# An antibody Fv against a GFA family protein

The binder covers a surface made mostly of loops, with a few strand residues among them. It includes a short basic patch, several acidic side chains, a tryptophan and the proline-rich end of the chain. The target is a GFA family protein from Alphaproteobacteria, possibly one domain of it.

Target sequence: MPKGSCLCGAVRFTIDAEIAEATACHCSQCRKQTGHFLVDCEVPRKALSVTGDVTWFRSSRKVRRGFCATCGSVLFWDPVIDTDWTAVAMGAIDAPTGARLTRHIYTSQKGDYYRIPEDEEQEAFPPC

Starting antibody Fv: VH: QVQLVQSGAEVKKPGASVKVSCKASGYILTDYYMSWVRQAPGQGLEWMGVIFDEGNTKYAQKLQGRVTMTTDTSTSTAYMELRSLRSDDTAVYYCARKGHRRMDVWGQGTTVTVSS VL: DIQMTQSPSSLSASVGDRVTITCRASEDIYSSLSWYQQKPGKAPKLLIYAASDLQTGVPSRFSGSGSGTDFTLTISSLQPEDFATYYCQQYRKGITFGQGTKLEIK

A model of the two together, with the target as the first chain:
């Protein structure tokens, strides 16, 4: 069962589900919030158990973003619609995760200072 | 009471264009994406494309160049226009509200018949 | 394009039967799969998304399973209203439907 936390440990979580795939989101919001791009995995909301206080930023009509106000760790990408699932930042999950980064989305908004491996799947926009 | 109501049936000649409307009610149109799916008589479902945030679109490769999808937020209406019609474009055309992982609400369908 | 192959193309079953329909993807789609039901003259109705998640309002006799390339829709006890055509649909890369499985009264 995957577990994780923010950097300072004030927020902790467990995931009662297997995770197999992670996705990199290159949209401008993900880049500004993280300082690069956000890599996350999607999990059933009911599988995620969180302790500690998560601070939320409503970044758009469709999305709120969870982070630790004490240490700044980015933790969650949370849909405002279709709320039976949520997304967890891969960097906050303790190894072993069982997951691989397999996909890059919103590459139309990718930063200009890095490359994406040619053998990894890319989508210019969100998954359909 | 989320609902998608489509414009009426159309009969067109080859080479013409058709524009199908899909009026949304019971939710804010821009909170979701809109997908279009068609079904030729006796055939399966064929995805045509989707319109995303800020009017961005992704179309099925076989329709690229012939299809345009738009929205009008002031009337809560989505549109699909198919140009240079051929007889094999005869189908029922559906709009479907798309969230991140599913198409949960569908319009009633619009029959488009293309015949000479 | 990711091709989705359903099996069988059609089947006959009786009320009360346990029915399974399979769907195979031409490449790994992880859990990015939905199931739809369509009755003649009607729009498709979403049953299952994310391979196994039941859409609100869909009876619990419907269930989905699988990941990767092989997926199954199961109806645990077939009801008269379940005779329809069933489609799987991947949303990993673009959107592709299976060719459909027609479920008929035996």
């Amino acid at each position: 069962m995957p577990k994780g936390s923010c950097l300072c440990g004030a927020v902790r979580f467990t995931i009662d589900a297997e995770i197999a795939e992670a996705t990199a989101c290159h949209c401008s919001q993900c880049r500004k919030q993280t300082g690069h791009f956000l890599v996350d995995c999607e999990v059933p909301r009911k599988a995620l158990s969180v302790t500690g206080d998560v601070t939320w930023f409503r970044s758009s009509r469709k999305v709120r973003r969870g982070f630790c106000a004490t240490c700044g760790s980015v933790l969650f990408w949370d849909p405002v619609i279709d709320t039976d699932w949520t997304a967890v930042a891969m960097g906050a999950i303790d190894a072993p995760t069982g997951a691989r980064l397999t996909r890059h989305i919103y590459t139309s908004q990718k930063g200009d200072y890095y490359r994406i491996p040619e053998d990894e799947e890319q989508e210019a926009f969100p998954p359909c | 009471q989320v609902q998608l109501v489509q414009s009426g049936a159309e009969v067109k000649k080859p080479g013409a264009s058709v524009k199908v409307s899909c009026k949304a009610s019971g939710y804010i149109l821009t909170d979701y994406y809109m997908s279009w799916v068609r079904q030729a008589p006796g055939q399966g479902l064929e995805w045509m494309g989707v319109i995303f945030d800020e009017g961005n679109t992704k179309y099925a490769q076989k329709l690229q160049g012939r299809v345009t999808m738009t929205t009008d937020t002031s009337t809560s209406t989505a549109y699909m226009e198919l140009r240079s019609l051929r007889s094999d474009d005869t189908a029922v055309y559906y709009c479907a509200r798309k969230g991140h992982r599913r198409m949960d609400v569908w319009g009633q369908g619009t029959t488009v018949t293309v015949s000479s | 394009d990711i091709q989705m192959t359903q099996s069988p193309s059609s089947l006959s079953a009786s009320v009360g039967d346990r029915v399974t329909i399979t769907c195979r993807a031409s490449e790994d789609i992880y859990s990015s799969l939905s199931w739809y039901q369509q009755k003649p003259g009607k729009a498709p109705k979403l049953l299952i998304y994310a391979a196994s998640d039941l859409q609100t309002g869909v009876p619990s006799r419907f269930s989905g399973s699988g990941s990767g390339t092989d997926f199954t829709l199961t109806i645990s006890s077939l009801q008269p209203e379940d005779f329809a055509t069933y489609y799987c649909q991947q949303y990993r890369k673009g959107i592709t439907f299976g060719q459909g499985t027609k479920l008929e009264i035996k």

Nothing here was tested in the laboratory: the structures and all changes in binding are computed predictions. Numbering runs sequentially along each chain. Binder residues are introduced as heavy-chain or light-chain, and the residues they contact belong to the target. Each mutant is built on, and compared with, the best design so far.

## Heavy-chain Phe52Met

Heavy-chain Phe52, in CDR-H2, rests against target Phe125 and Pro126. Replacing it with methionine is predicted to strengthen binding, and this mutant becomes the best design so far.

Met52 only grazes those residues, so local contacts do not explain the gain. A shift elsewhere may contribute: heavy-chain Asp31 reaches Ile81, Tyr32 reaches Asp82 and His100 hydrogen-bonds to Glu42, although heavy-chain Tyr33 leaves Lys62 and Arg101 loses its salt bridge to Glu42.

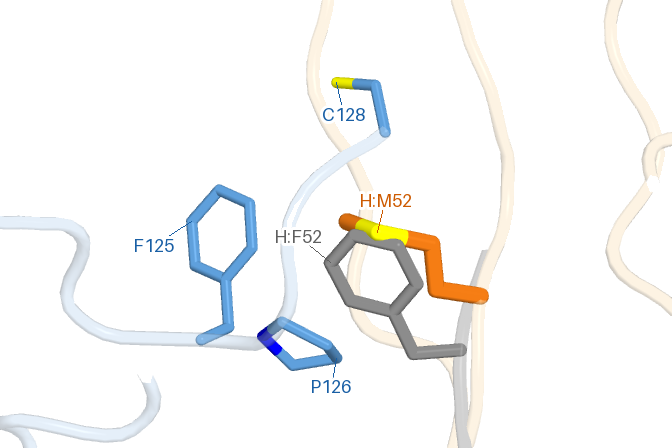
Heavy-chain Phe52Met beside target Phe125, Pro126 and Cys128, with the old side chain gray, the new one orange and target residues blue. Dashes in these pictures mark polar contacts in a single prediction; the text counts only contacts that most of the models share.

## Heavy-chain Lys58Gly + Gly99Tyr

Heavy-chain Lys58 forms a salt bridge with target Glu123, while Gly99, in CDR-H3, just brushes Asp82. Predicted binding is far weaker with these mutations, and neither is kept.

The mutant cannot be placed reliably on the target. Losing the charge pair or crowding CDR-H3 with a ring could each be responsible.

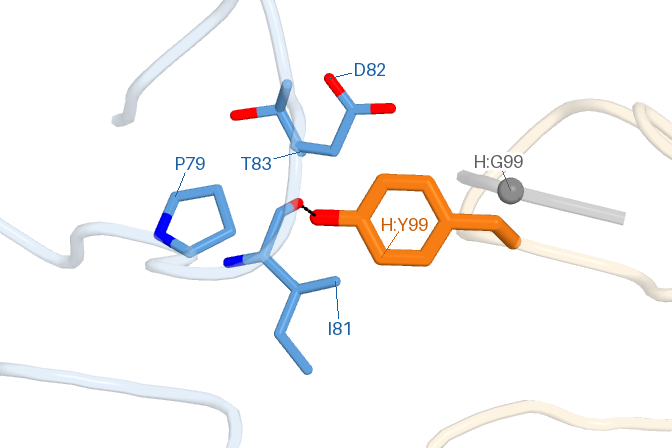
Heavy-chain Gly99Tyr with target Pro79, Ile81, Asp82 and Thr83.

## Heavy-chain Thr30Ser + Tyr32Ile + Gly99Arg

Heavy-chain Thr30 and Gly99 lightly touch target Lys62 and Asp82, respectively, and Tyr32 lies against Ile81 and Asp82. This mutant is predicted to bind worse and is set aside.

Arg99 gains a salt bridge to Asp82, but Ser30 and Ile32 make only glancing contacts, and heavy-chain His100 loses its backbone hydrogen bond to Asp82. The new charge pair apparently cannot repay the lost packing and backbone bond.

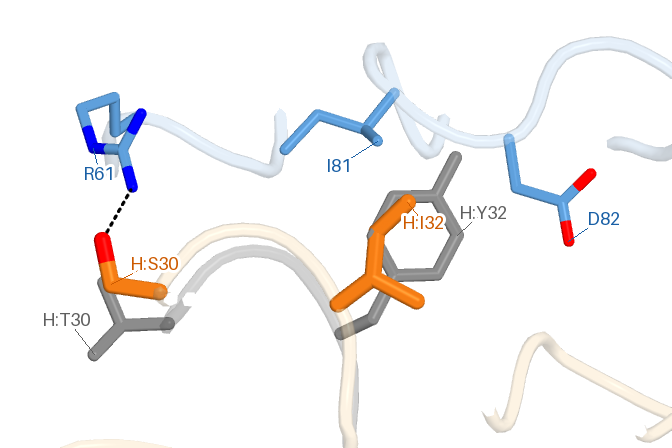
Heavy-chain Thr30Ser and Tyr32Ile near target Arg61, Ile81 and Asp82.

## Heavy-chain Lys58Val + light-chain Tyr30Lys + Tyr49Arg

Heavy-chain Lys58 pairs with target Glu123. Light-chain Tyr30 covers Ala20 and Glu21, and the framework residue Tyr49 leans on Asp84 and hydrogen-bonds to it. The combination is predicted to be very harmful and is dropped.

No dependable binding geometry emerges. Positive charges near acidic residues look reasonable, but they may be poor compensation for the lost rings and salt bridge.

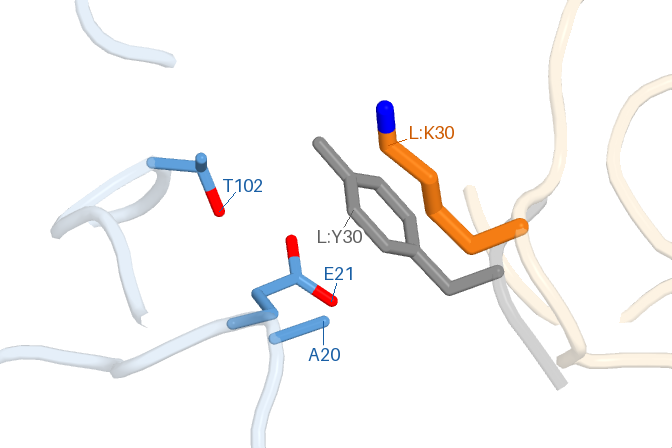
Light-chain Tyr30Lys, laid onto the earlier design's pose, with target Ala20, Glu21 and Thr102.

## Heavy-chain Tyr32Ser + light-chain Arg92Glu

Heavy-chain Tyr32 contacts target Ile81 and Asp82. Light-chain Arg92, in CDR-L3, forms salt bridges with Glu21 and Glu121 and hydrogen-bonds to Thr102 and, through the backbone, to the like-charged Arg103. The mutations are predicted to weaken binding greatly and are discarded.

The mutant's position on the target is uncertain. A glutamate between acidic residues would probably be repelled, though the loss of the tyrosine ring may also matter.

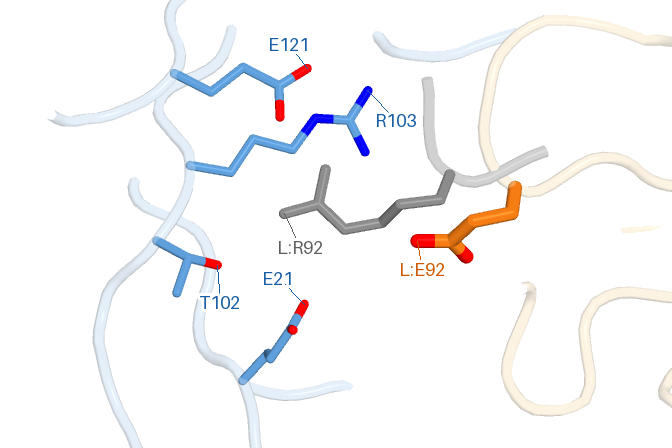
Light-chain Arg92Glu among target Glu21, Thr102, Arg103 and Glu121.

## Heavy-chain His100Thr

Heavy-chain His100 sits against target Glu42 and Trp85, with a hydrogen bond to Glu42 and a backbone hydrogen bond to Asp82. With threonine here, predicted binding is weaker, so histidine stays.

Thr100 keeps the backbone bond and adds hydrogen bonds to Asp82 and Trp85, while heavy-chain Arg101 takes over Glu42. However, heavy-chain Tyr32 slips off Asp82 and light-chain Arg92 lies less closely on Glu21. In this setting, those losses may outweigh the new bonds.

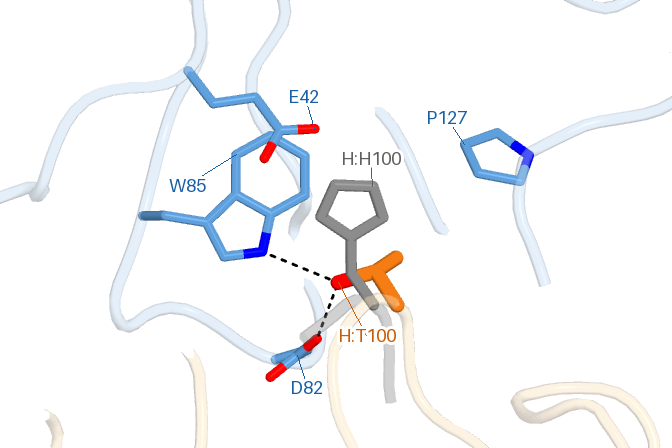
Heavy-chain His100Thr with target Glu42, Asp82, Trp85 and Pro127.

## Heavy-chain Asp31Trp + Gly99Asn

Heavy-chain Asp31, in CDR-H1, forms a salt bridge with target Arg61 and touches Ile81; Gly99 skims Asp82. The mutant is predicted to bind much worse and goes no further.

Trp31 still meets Ile81 but cannot form the salt bridge. Asn99 hydrogen-bonds to Asp82, while heavy-chain His100 loses its backbone bond there. Both the missing charge and a disturbed CDR-H3 are plausible causes.

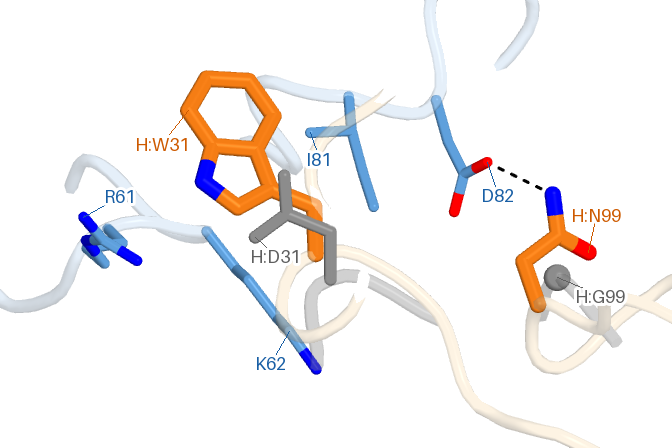
Heavy-chain Asp31Trp and Gly99Asn near target Arg61, Lys62, Ile81 and Asp82.

## Heavy-chain Asp31Lys + Lys98Tyr + light-chain Arg92Leu

Heavy-chain Asp31 pairs with target Arg61, heavy-chain Lys98 hydrogen-bonds to the backbone of Cys128, and light-chain Arg92 bridges Glu21 and Glu121. Together, the replacements are predicted to be very harmful, and none is retained.

The modelled complex is too uncertain to read. Lys31 would face another positive charge and Leu92 cannot pair with glutamates, so complementarity is probably lost on both chains.

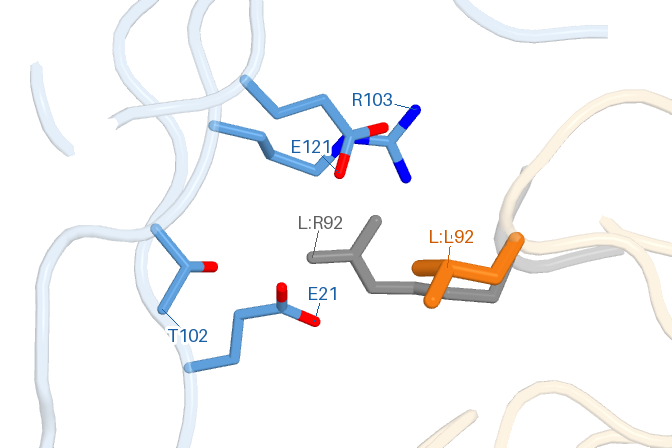
Light-chain Arg92Leu, laid onto the earlier design's pose, with target Glu21, Thr102, Arg103 and Glu121.

## Heavy-chain Gly99His + His100Met + Arg102Thr

In CDR-H3, heavy-chain Gly99 grazes target Asp82, His100 engages Glu42, Asp82 and Trp85, and Arg102 forms salt bridges with Asp82 and Asp84. Predicted binding becomes far weaker, leaving the best design so far unchanged.

His99 touches Thr83, Met100 lies on Asp84 and Trp85, and Thr102 has no lasting contact. Packing has replaced salt bridges and hydrogen bonds, probably a poor exchange on an acidic loop.

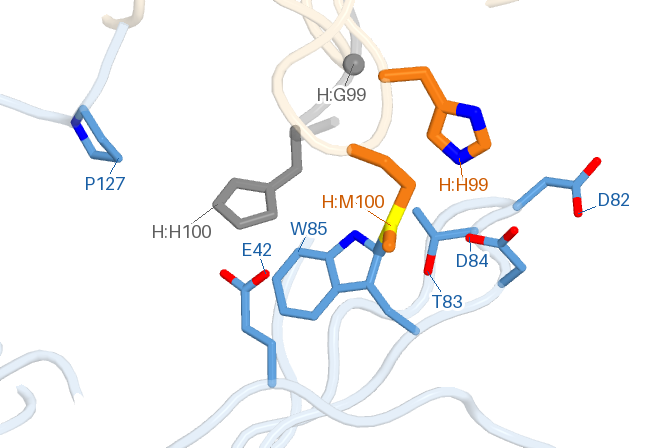
Heavy-chain His100Met and Gly99His with target Glu42, Asp82, Thr83, Asp84, Trp85 and Pro127.

## Light-chain Tyr30Phe + Tyr91Arg

Light-chain Tyr30 rests on target Ala20 and Glu21, while Tyr91, in CDR-L3, has no consistent partner. This pair is predicted to be helpful, and both mutations join Met52 in the best design so far.

Phe30 preserves the ring's contacts. Arg91 forms a salt bridge with Glu42, and heavy-chain Arg101 gains one with Asp84. Added positive charge near these acids is a likely explanation, although neither mutation is tried alone.

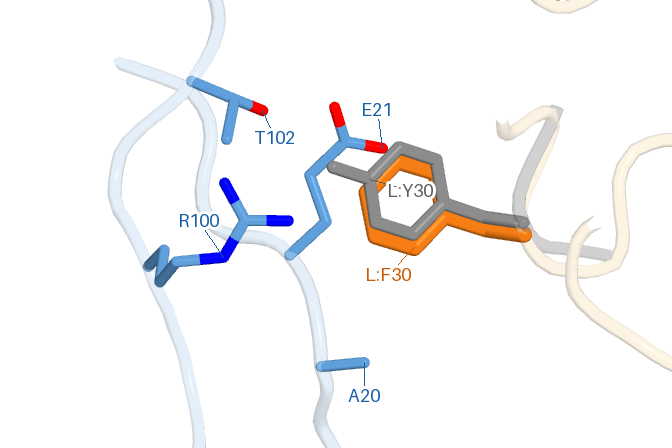
Light-chain Tyr30Phe with target Ala20, Glu21, Arg100 and Thr102.

## Heavy-chain Asp31Phe + Lys98Glu + Arg101Trp

Heavy-chain Asp31 pairs with target Arg61, Lys98 holds Cys128, and Arg101 pairs with Asp84 while lying against Trp85. The mutant is predicted to bind far worse and is not pursued.

It has no trustworthy placement on the target. Removing the salt bridges and making CDR-H3 more negative beside an acidic surface could both contribute.

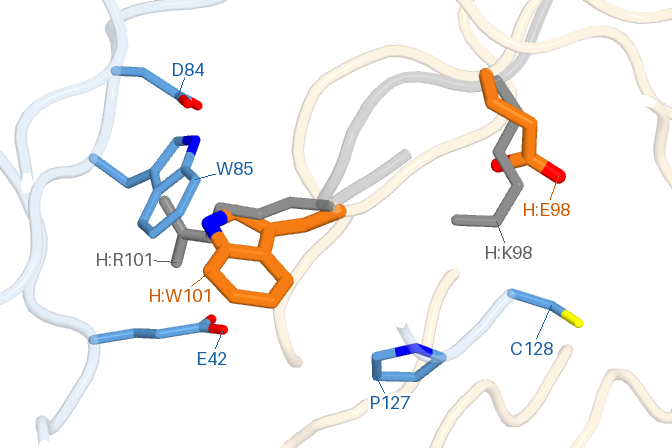
Heavy-chain Arg101Trp and Lys98Glu, laid onto the earlier design's pose, with target Glu42, Asp84, Trp85, Pro127 and Cys128.

## Heavy-chain Tyr32His + Tyr33Val

Heavy-chain Tyr32 lies against target Ile81 and Asp82, and Tyr33 lightly touches Pro126 and Pro127. These mutations are predicted to weaken binding, so both tyrosines remain.

His32 makes only slight contact and Val33 nothing persistent. Heavy-chain Val50 also leaves Cys128, and Lys98 loses its hydrogen bond there. The smaller side chains probably fill the interface less well.

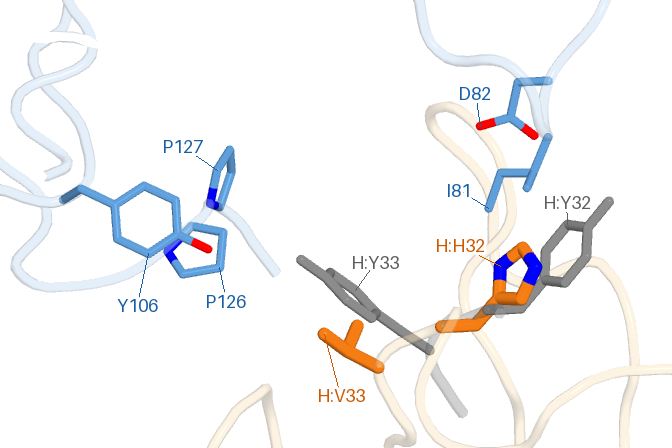
Heavy-chain Tyr32His and Tyr33Val near target Ile81, Asp82, Tyr106, Pro126 and Pro127.

## Heavy-chain Met52Phe + His100Thr + light-chain Phe30Tyr

Heavy-chain Met52 grazes target Pro126, heavy-chain His100 contacts Glu42, Asp82 and Trp85, and light-chain Phe30 covers Ala20 and Glu21. With two starting residues restored and threonine tried again, predicted binding is stronger. All three mutations are carried forward, alongside light-chain Arg91.

Phe52 again rests on Phe125 and Pro126, and Tyr30 meets Glu21 and Thr102. Thr100 nestles against Ile81, Asp82 and Trp85, hydrogen-bonding to the last two. Since His100Thr alone was predicted to be harmful, its value may depend on the surrounding residues, but the individual contributions cannot be separated.

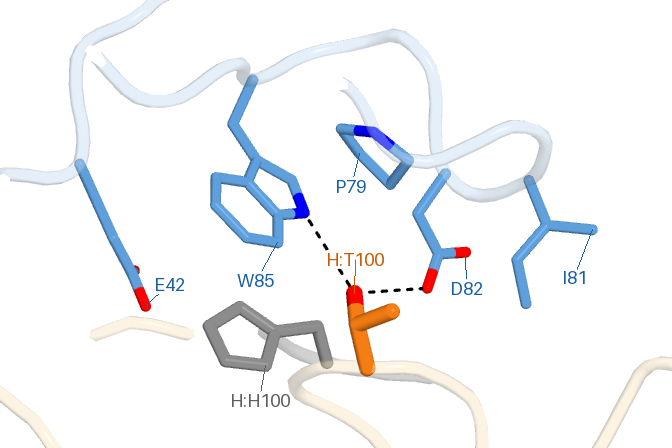
Heavy-chain His100Thr with target Glu42, Pro79, Ile81, Asp82 and Trp85.

## Heavy-chain Phe52His + light-chain Tyr49Glu

Heavy-chain Phe52 spans target Phe125 and Pro126, and light-chain Tyr49 hydrogen-bonds to Asp84. Predicted binding is much weaker for this mutant, which is left behind.

His52 retains only Phe125, and Glu49 finds no steady partner. A polar ring may suit the nonpolar patch less well, and glutamate is probably unwelcome near Asp84.

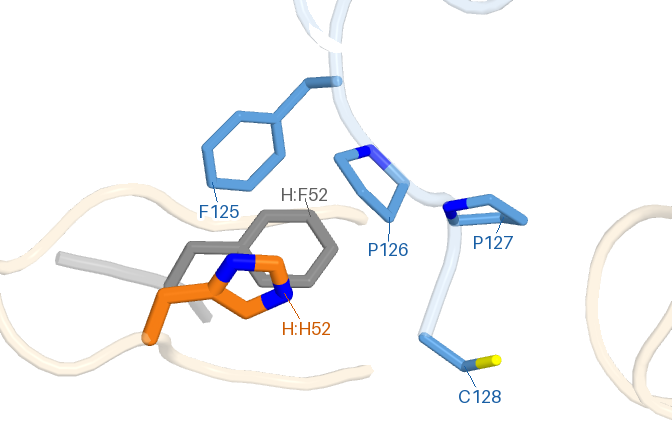
Heavy-chain Phe52His beside target Phe125, Pro126, Pro127 and Cys128.

## Heavy-chain Ile28Leu + Asp53Ile

Heavy-chain Ile28 leans on target Arg61, and heavy-chain Asp53 forms a salt bridge with Lys62. The changes are predicted to be very harmful and are not adopted.

Leu28 scarcely reaches Arg61. Ile53 touches Lys62 without balancing its charge, and heavy-chain Thr30 and Tyr33 lose their hold on that lysine. The basic patch seems to need more than nonpolar contact.

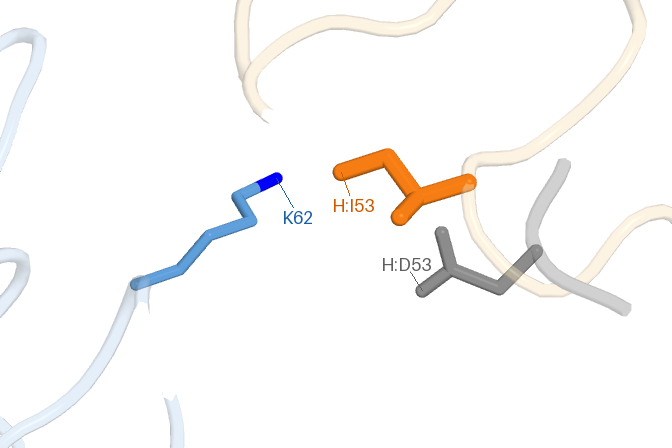
Heavy-chain Asp53Ile next to target Lys62.

## Heavy-chain Asp31Asn

Heavy-chain Asp31 forms a salt bridge with target Arg61. Changing it to asparagine is predicted to weaken binding sharply, and aspartate is retained.

Asn31 merely brushes Arg61, Lys62 and Ile81, and heavy-chain Ile28 loses Arg61 too. Because asparagine is nearly the same size but neutral, this single mutation points to the charge itself, consistent with the earlier mutants carrying tryptophan, lysine or phenylalanine here.

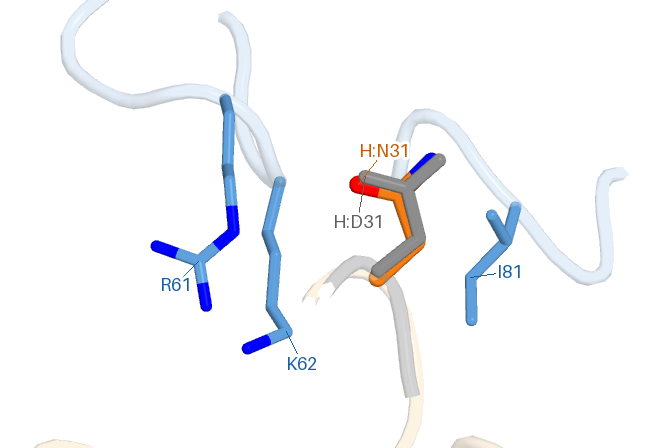
Heavy-chain Asp31Asn with target Arg61, Lys62 and Ile81.

## The final design

The best design overall comes from heavy-chain Met52Phe + His100Thr + light-chain Phe30Tyr.

Final sequence: VH: QVQLVQSGAEVKKPGASVKVSCKASGYILTDYYMSWVRQAPGQGLEWMGVIFDEGNTKYAQKLQGRVTMTTDTSTSTAYMELRSLRSDDTAVYYCARKGTRRMDVWGQGTTVTVSS VL: DIQMTQSPSSLSASVGDRVTITCRASEDIYSSLSWYQQKPGKAPKLLIYAASDLQTGVPSRFSGSGSGTDFTLTISSLQPEDFATYYCQQRRKGITFGQGTKLEIK

It differs from the start only by heavy-chain His100Thr + light-chain Tyr91Arg, yet is predicted to bind far better, with a confidently modelled interface. Here Arg91 lies against target Cys128 and hydrogen-bonds to its backbone, while heavy-chain Arg101 pairs with Glu42 and Asp84.

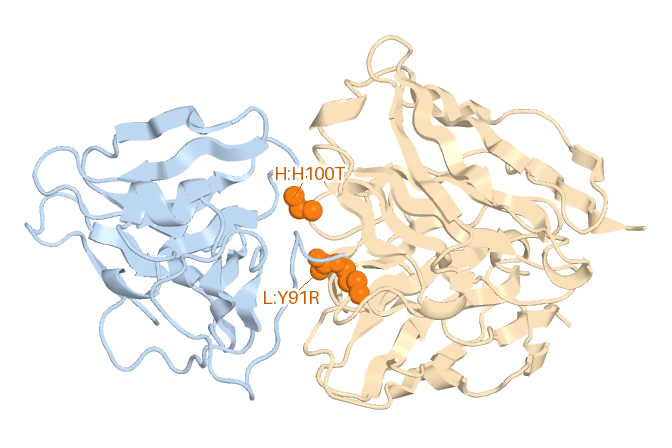
The whole final complex, with the target pale blue, the binder pale orange and side chains that differ from the start as orange spheres.

## What this target wants from a binder

The predictions favor matching charges patch by patch. Target Arg61 and Lys62 call for acidic side chains at heavy-chain 31 and 53, with the clearest evidence at 31. The target's acids favor basic partners: heavy-chain Arg101 and Arg102 for Glu42, Asp82 and Asp84, heavy-chain Lys58 for Glu123, and light-chain Arg92 for Glu21 and Glu121. Heavy-chain Lys98 and light-chain Arg91 hold the end of the target chain.

Between these charges, the predictions favor tyrosines at heavy-chain 32 and 33 and light-chain 49, an aromatic ring at light-chain 30, and phenylalanine or methionine at heavy-chain 52. A small hydrogen-bonding threonine suits heavy-chain 100 in the final combination, though not in every setting.

They disfavor neutralizing or reversing the paired charges, shrinking the tyrosines, and replacing heavy-chain Gly99. Most of these preferences come from combined mutations, so they are firmer as a pattern than at any one position.